The starting design is a 92-residue minibinder that lays two helices against a helix-turn-helix transcriptional regulator from Paenibacillus.

Starting design: DKSERIQVLAINLRVLVHLLEEGDDEKDEKDEKEEDEKDLEEVRKLFRMTLRKLWRLTGNDLDALLRALKKVLDKEQYKKIYKLLKKLQKDD

Target: MNTEYDEQPVPMTTMDQVIHSFADHYQLTKRESEIMNLMVVYGYSNKELASHCMISEKTVKNHIEKIRNKVGAGSTRKLLSSFIVHQFTAQ

The predicted pose of the binder on its target:
Amino acid sequence: MNTEYDEQPVPMTTMDQVIHSFADHYQLTKRESEIMNLMVVYGYSNKELASHCMISEKTVKNHIEKIRNKVGAGSTRKLLSSFIVHQFTAQ
Amino acid sequence: DKSERIQVLAINLRVLVHLLEEGDDEKDEKDEKEEDEKDLEEVRKLFRMTLRKLWRLTGNDLDALLRALKKVLDKEQYKKIYKLLKKLQKDD
Repeated sequence: MNTEYDEQPVPMTTMDQVIHSFADHYQLTKRESEIMNLMVVYGYSNKELASHCMISEKTVKNHIEKIRNKVGAGSTRKLLSSFIVHQFTAQ
Repeated sequence: DKSERIQVLAINLRVLVHLLEEGDDEKDEKDEKEEDEKDLEEVRKLFRMTLRKLWRLTGNDLDALLRALKKVLDKEQYKKIYKLLKKLQKDD
């Protein structure tokens, strides 16, 4: 669904593989992985995420909170830095 | 293949620049400075590590590094990274 508006991703050593590795490690749902991807790749704000996914900002915030809880991140800054840390520690 | 890995690292640097730029935010004043300092130091460390990987992958060539960053960053982000690179010239 979310690849519907993007160029076909290459199967990979790309950011798609990085996102999938992170999502598998922390057991993120498909929706949570999509939110993570949009935050990292497109730099979307909560408002932009809401518009892109056609959901409310409240729902976006709830998704982000669930991701943070699964990762153990107390803030969005810590969530995003943890994503980058994962890349240095995962093979 | 190599260009895809370069793109990943450039995107990571963009994220890290965003985290270092910290917009306006109101925080608890008691513990915010110590927690902020620790978090920012981690972000700076990740920035340097990510930059070194990109540097090596672009062949230790500053022009190639800057070209890769220009493909991912807008004008403002590029200027900010260039400024950061100037400050990080010396090893600590």

All structures and outcomes here come from a predictive model, and real binding may differ.

On the binder's first helix, Val8, Ile11, Val15, Leu16 and Leu19 cover a largely nonpolar target surface including Met15, Val40, Leu80 and Ile84. The second helix reaches target Arg77, Lys78 and Phe88. Mutations are always in the binder, and each round is compared with the template, the best design so far.

Round 1. Leu46 nestles against target Ser81, Ile84, Val85 and Phe88, while Arg5 and Thr50 only graze the target. What does Arg5Leu + Leu46Thr + Thr50Lys do?

Prediction: The modelled interface deteriorates sharply, leaving no reliable pose. Small, polar threonine may be unable to fill leucine's place, though the other mutations could contribute.

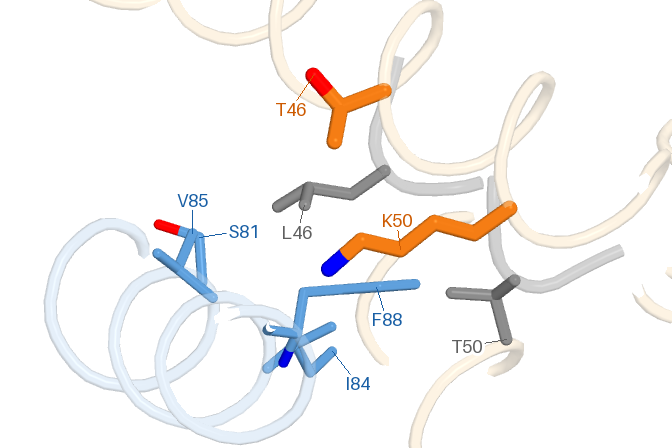
Leu46Thr + Thr50Lys overlaid on the template's pose by target Ser81, Ile84, Val85 and Phe88, with old side chains gray, new ones orange and target residues blue. Dashes in these pictures mark polar contacts in a single prediction; the description keeps to bonds found in a majority of the models.

Round 2. Val15 sits against target Val40, Leu80 and Ile84, and Gly23 has no steady partner. How does Val15Ile + Gly23Phe fare?

Prediction: Binding is about as likely as before, by the model, so the template stays. Ile15 keeps the same neighbours, and Phe23 rests on target Arg77 without evident net benefit.

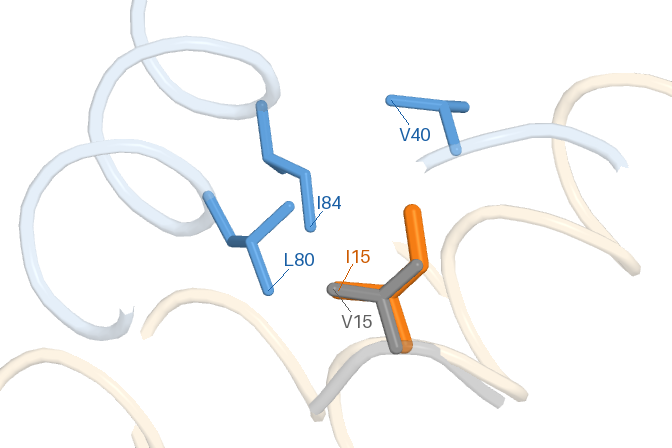
Val15Ile beside target Val40, Leu80 and Ile84.

Round 3. Glu22 brushes target Arg77, and Glu42 forms a salt bridge with target Lys78. What follows from Glu22Tyr + Glu42Gln?

Prediction: The modelled interface is essentially unchanged. Tyr22 remains peripheral and neutral Gln42 gives up the bridge, suggesting that this charge pair is dispensable.

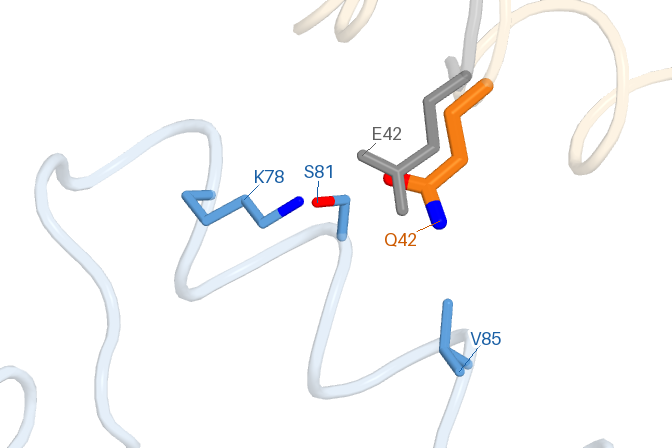
Glu42Gln near target Lys78, Ser81 and Val85.

Round 4. Leu19 and Leu40 both lean on target Arg77, and Leu19 also meets target Leu80. What about Leu19Phe + Leu40Glu?

Prediction: By the model, this variant is far less likely to bind. Phe19 keeps both partners, while Glu40 loses contact despite its complementary charge. The bulky ring may fit poorly, but neither mutation is tested alone.

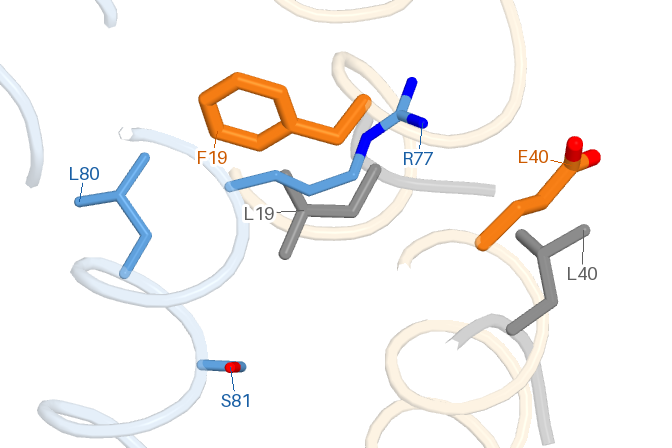
Leu19Phe + Leu40Glu with target Arg77, Leu80 and Ser81.

Round 5. Glu4, Leu40 and Glu42 contact target Thr14, Arg77 and Lys78, respectively. How does Glu4His + Leu40His + Glu42Met compare?

Prediction: The modelled interface holds level. His4 spreads across target Met12, Thr13 and Thr14, Val8 reaches target Val18, and Leu19 gains a backbone hydrogen bond to target Arg77. These gains may offset the salt bridges lost at binder positions 36 and 42.

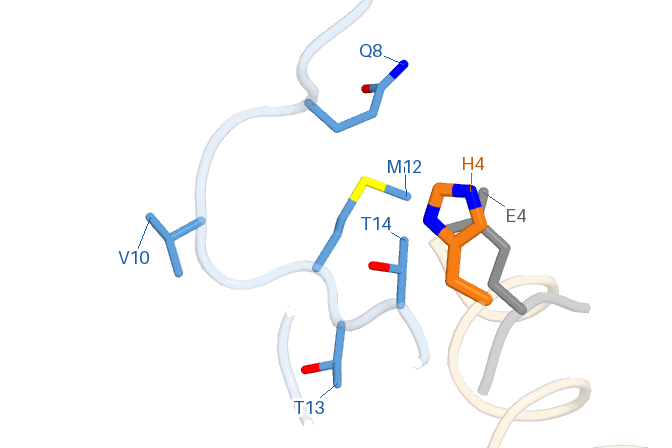
Glu4His beside target Met12, Thr13 and Thr14.

Round 6. Val8 lies against target Thr14 and Met15, Asp1 skims target Thr13, and Leu40 meets target Arg77. What comes of Asp1Ser + Val8Ala + Leu40Ala?

Prediction: Binding becomes less likely in the model. Both alanines scarcely reach the target, Arg14 loses its hydrogen bond to target Val40, and Leu46 leaves target Ile84. Removing nonpolar bulk probably loosens the fit.

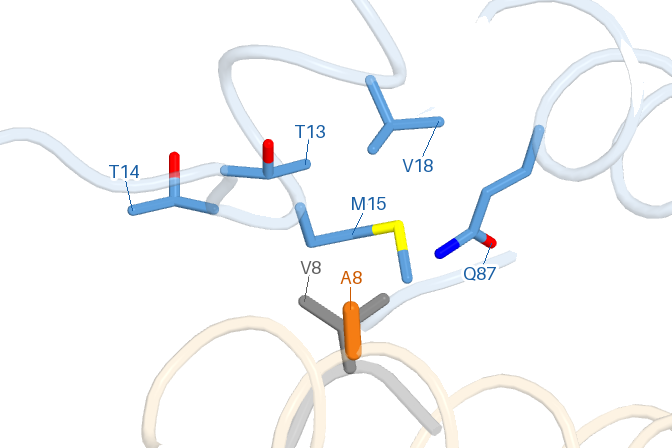
Val8Ala near target Thr14, Met15 and Gln87.

Round 7. Glu22 lightly touches target Arg77, which Leu40 contacts more fully. What is the effect of Glu22Asp + Leu40Lys?

Prediction: Little changes in the modelled interface. Both new side chains only graze that arginine, so leucine's packing at position 40 appears optional.

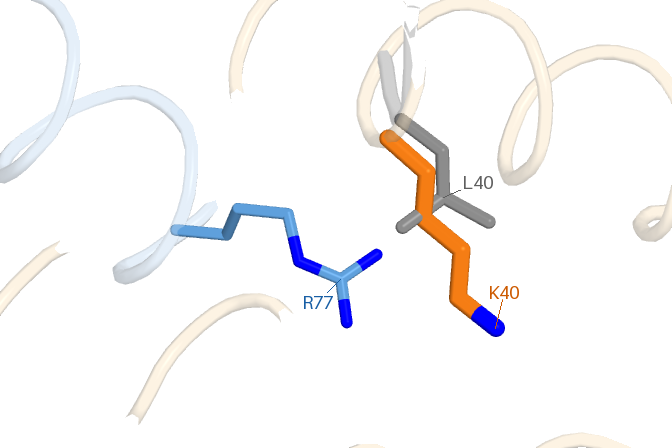
Leu40Lys next to target Arg77.

Round 8. Asn12 rests on target Ile84 and hydrogen-bonds to target Gln87, while Thr50 skirts target Ile84 and Phe88. What happens with Asn12Gln + Thr50Tyr?

Prediction: The model finds binding much less likely and cannot place the binder with confidence. A longer amide might misalign the hydrogen bond, or tyrosine might crowd the interface.

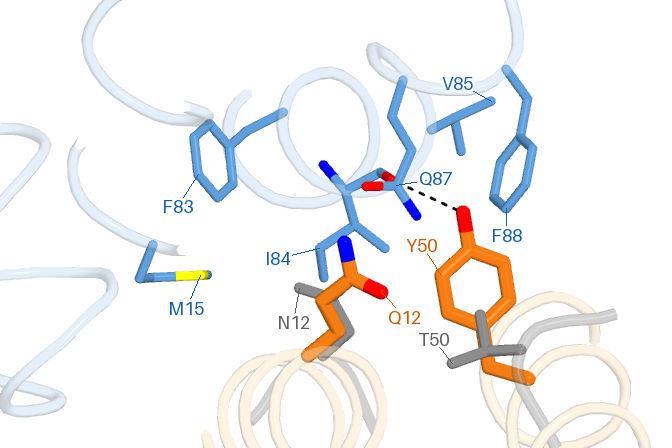
Asn12Gln + Thr50Tyr by target Ile84, Gln87 and Phe88.

Round 9. Arg14 hydrogen-bonds to the backbone of target Val40 and Val41, Val15 occupies the nonpolar patch, and Leu40 meets target Arg77. How does Arg14Gln + Val15Lys + Leu40Ala turn out?

Prediction: The modelled interface deteriorates severely, with no dependable pose. Burying lysine's charge and shortening the hydrogen-bond donor are both plausible causes.

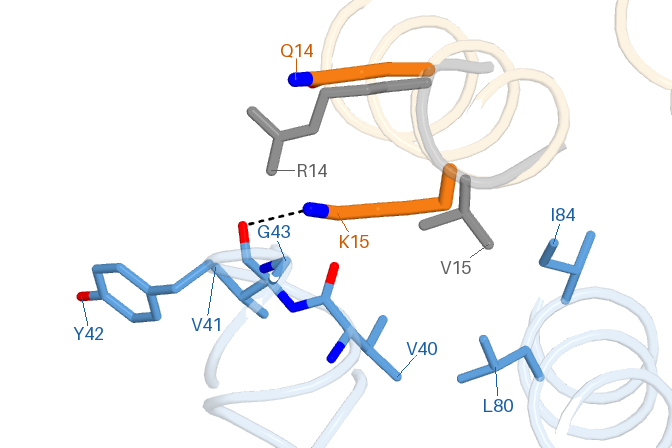
Arg14Gln + Val15Lys with target Val40, Val41, Leu80 and Ile84.

Round 10. Glu4 contacts target Thr14, whereas Gln7 and Gly23 lack stable partners. What does Glu4Gly + Gln7Tyr + Gly23Phe bring?

Prediction: The modelled interface improves, and this variant becomes the template. Tyr7 covers target Met15, Phe23 meets target Arg77, and Val8 gains target Val18, while Gly4 hardly touches. An aromatic ring suits methionine, and Phe23 brought no evident gain in round 2, so Tyr7 is a plausible but unproven contributor.

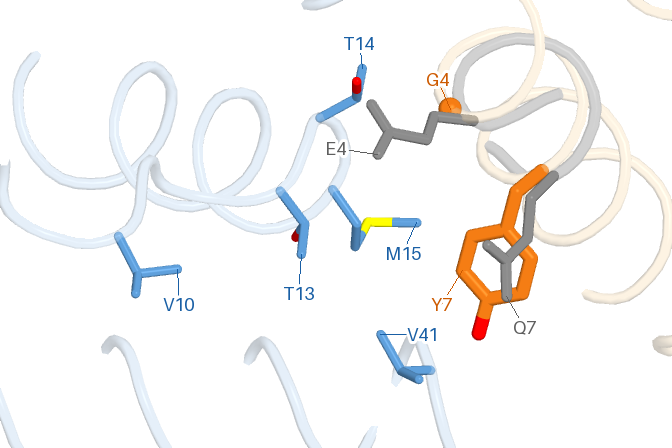
Glu4Gly + Gln7Tyr near target Thr14 and Met15.

Round 11. In this template, loop residue Glu26 pairs with target Arg77, and Leu46 still meets target Ser81, Ile84, Val85 and Phe88. What about Glu26Tyr + Leu46Asn?

Prediction: The design is less likely to bind, by the model. Tyr26 finds no steady partner, and Asn46 retains only target Phe88. A polar amide probably suits this greasy patch poorly, and the lost salt bridge may add to the cost.

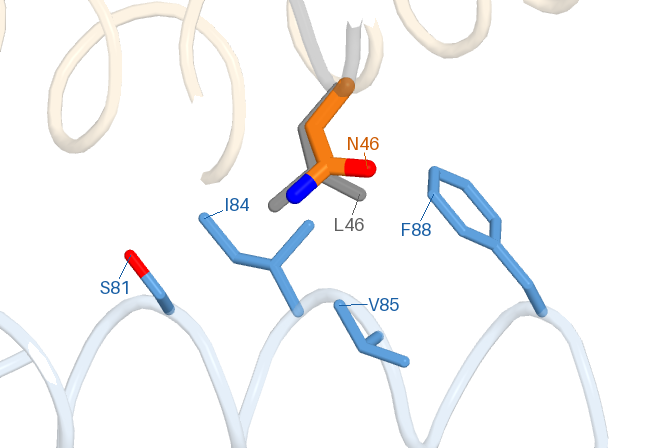
Leu46Asn against target Ser81, Ile84, Val85 and Phe88.

Round 12. Asp1 brushes target Thr14, and Asn12 engages target Ile84 and Gln87. Where does Asp1Gln + Asn12Lys lead?

Prediction: Modelled binding becomes far less likely, and no convincing pose emerges. Together with round 8, this suggests that position 12 needs a short, neutral amide, although neither round isolates it.

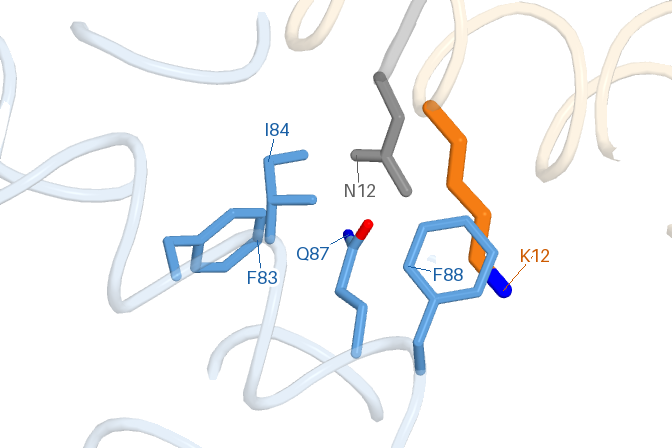
Asn12Lys among target Phe83, Ile84, Gln87 and Phe88.

Round 13. Glu22 lies on target Arg77, Glu42 pairs with target Lys78, and Leu46 spans the patch from target Ser81 to Phe88. How does Glu22Arg + Glu42Arg + Leu46Ile fare?

Prediction: The modelled interface deteriorates. Arg42 hydrogen-bonds to target Ser81, but Arg22 disengages, Ile46 keeps only target Ile84 and Val85, and Tyr7 and Val8 each lose packing. Charge repulsion and isoleucine's different branching could both be responsible.

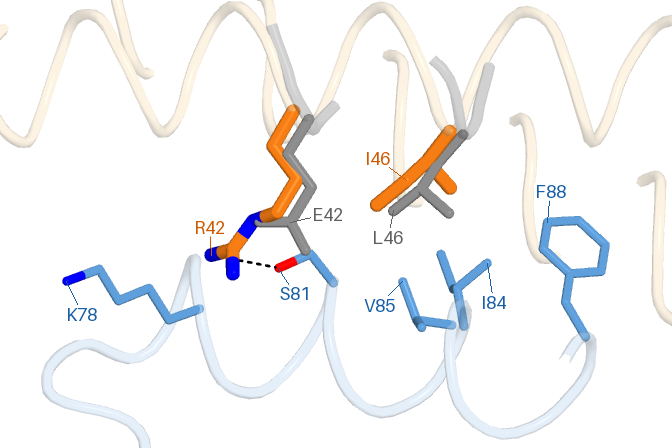
Glu42Arg + Leu46Ile by target Lys78, Ser81, Ile84 and Val85.

Round 14. Val15 now touches target Leu80 and Ile84, and His18 has no lasting contact. What results from Val15Ile + His18Asn?

Prediction: By the model, binding is more likely, and both mutations enter the template. Ile15 additionally reaches target Val40, while Asn18 stays free. The extra carbon may fill the patch better, but Val15Ile gave no evident gain in round 2, so context or Asn18 may matter.

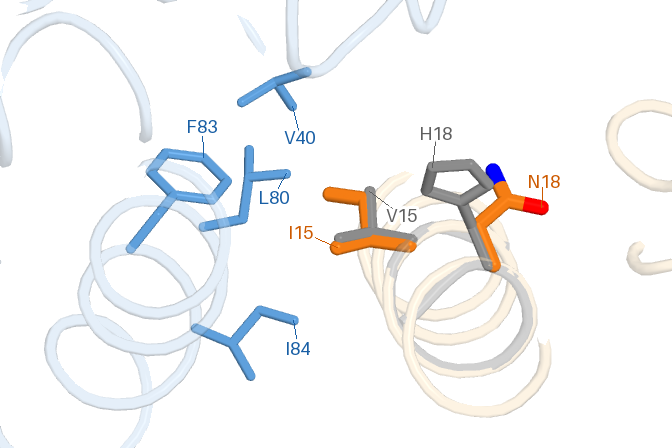
Val15Ile + His18Asn with target Val40, Leu80 and Ile84.

Round 15. Glu22 now forms a salt bridge with target Arg77, Glu35 lacks a steady partner, and Lys53 lies along target Phe88. What does Glu22Asp + Glu35Arg + Lys53Gln do?

Prediction: The model rates binding less likely. Gln53 keeps its contact and Arg35 grazes target Gly74, but Asp22 loses the bridge. Aspartate may be too short, which would have mattered little in round 7, when there was no bridge to lose.

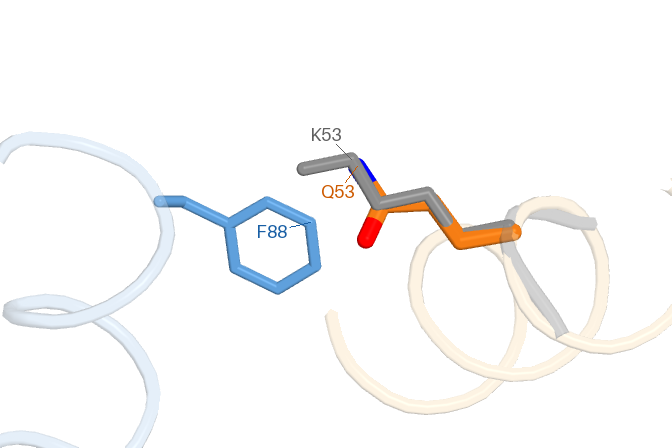
Lys53Gln beside target Phe88.

Round 16. Ile15 contacts target Val40, Leu80 and Ile84, while Arg5 and Glu42 sit at the fringe. How does Arg5Asn + Ile15Val + Glu42Asn compare?

Prediction: Here the modelled interface deteriorates. Val15 keeps the same partners, Asn42 disengages, and Lys53 slips off target Phe88. This fits a preference for isoleucine in this template, though the contacts do not settle the cause.

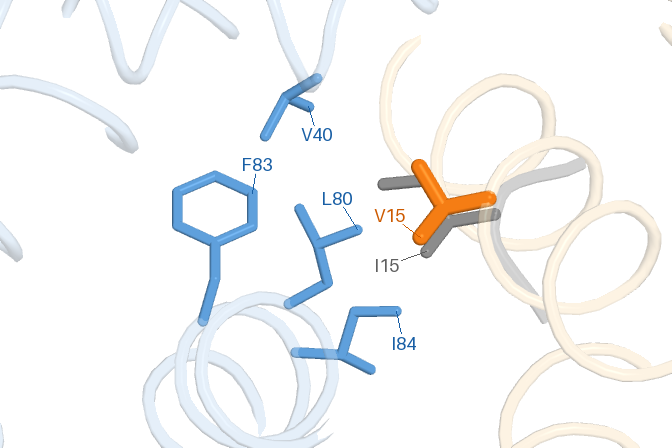
Ile15Val facing target Val40, Leu80 and Ile84.

Round 17. Gly4 scarcely reaches target Thr14, and Leu19 rests on target Arg77. What follows from Gly4Phe + Leu19Val?

Prediction: Binding is much less likely, by the model. Phe4 settles on that threonine and Val19 keeps the arginine, so the contacts leave the drop unexplained. With round 4, it hints that leucine's shape matters at position 19.

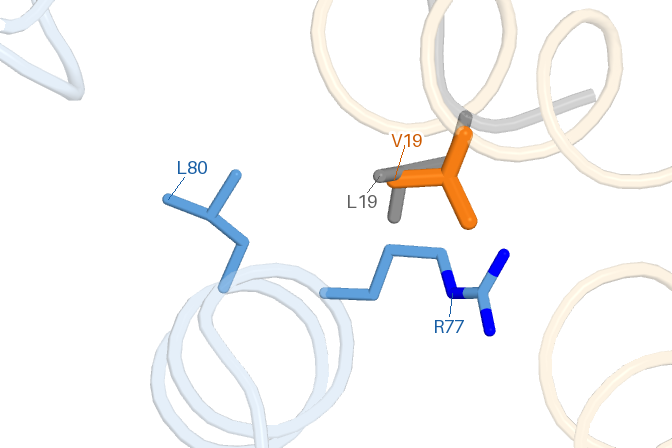
Leu19Val near target Arg77 and Leu80.

Round 18. Arg14 holds the backbone of target Val40 and Val41, Leu16 meets target Ile84, and Asp39 pairs with target Lys78. What happens with Arg14Pro + Leu16Ile + Asp39Gln?

Prediction: The modelled interface deteriorates greatly, and the binder's placement becomes uncertain. Proline cannot donate arginine's hydrogen bonds and probably distorts the helix, while glutamine removes a complementary charge.

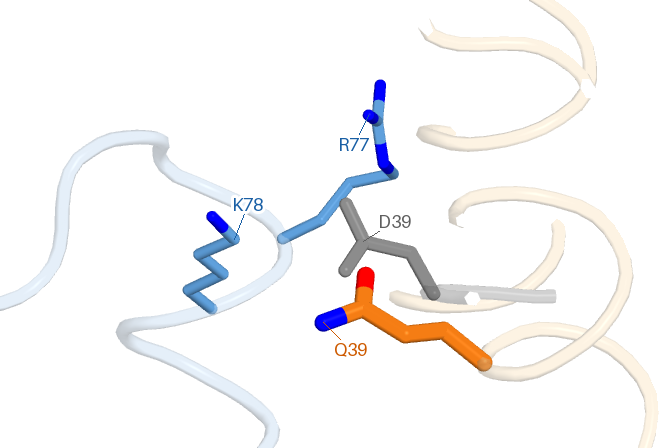
Asp39Gln beside target Arg77 and Lys78.

The best design overall comes from round 14 and carries Glu4Gly + Gln7Tyr + Val15Ile + His18Asn + Gly23Phe. It has a confidently predicted interface and is more likely to bind than the starting design, by the model.

Final design: DKSGRIYVLAINLRILVNLLEEFDDEKDEKDEKEEDEKDLEEVRKLFRMTLRKLWRLTGNDLDALLRALKKVLDKEQYKKIYKLLKKLQKDD

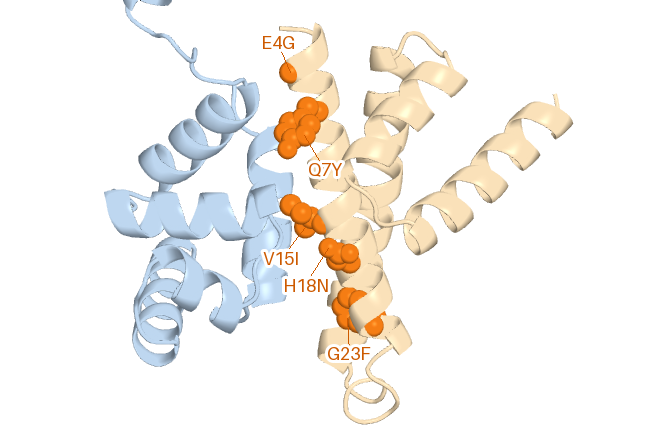
The final complex, with the target pale blue, the binder pale orange and side chains that differ from the start as orange spheres.

The predictions favor a nonpolar binder core: Val8 and Ile11 around target Met15, Ile15 against target Val40, Leu80 and Ile84, and Leu16 beside it. They also favor Leu19 on target Arg77, and Leu46 with Met49 and Lys53 around target Phe88. Aromatic rings at binder positions 7 and 23 may help.

Among polar contacts, they favor Asn12 for target Gln87, Arg14 for the backbone of target Val40 and Val41, and acids such as Glu22 and Asp39 within reach of target Arg77 and Lys78. Binder positions 40 and 42 tolerate some variety. Although mutations always came in groups, the predictions argue against shrinking Val8, replacing Asn12, Arg14 or Leu19, putting a charge at position 15, or making position 46 polar.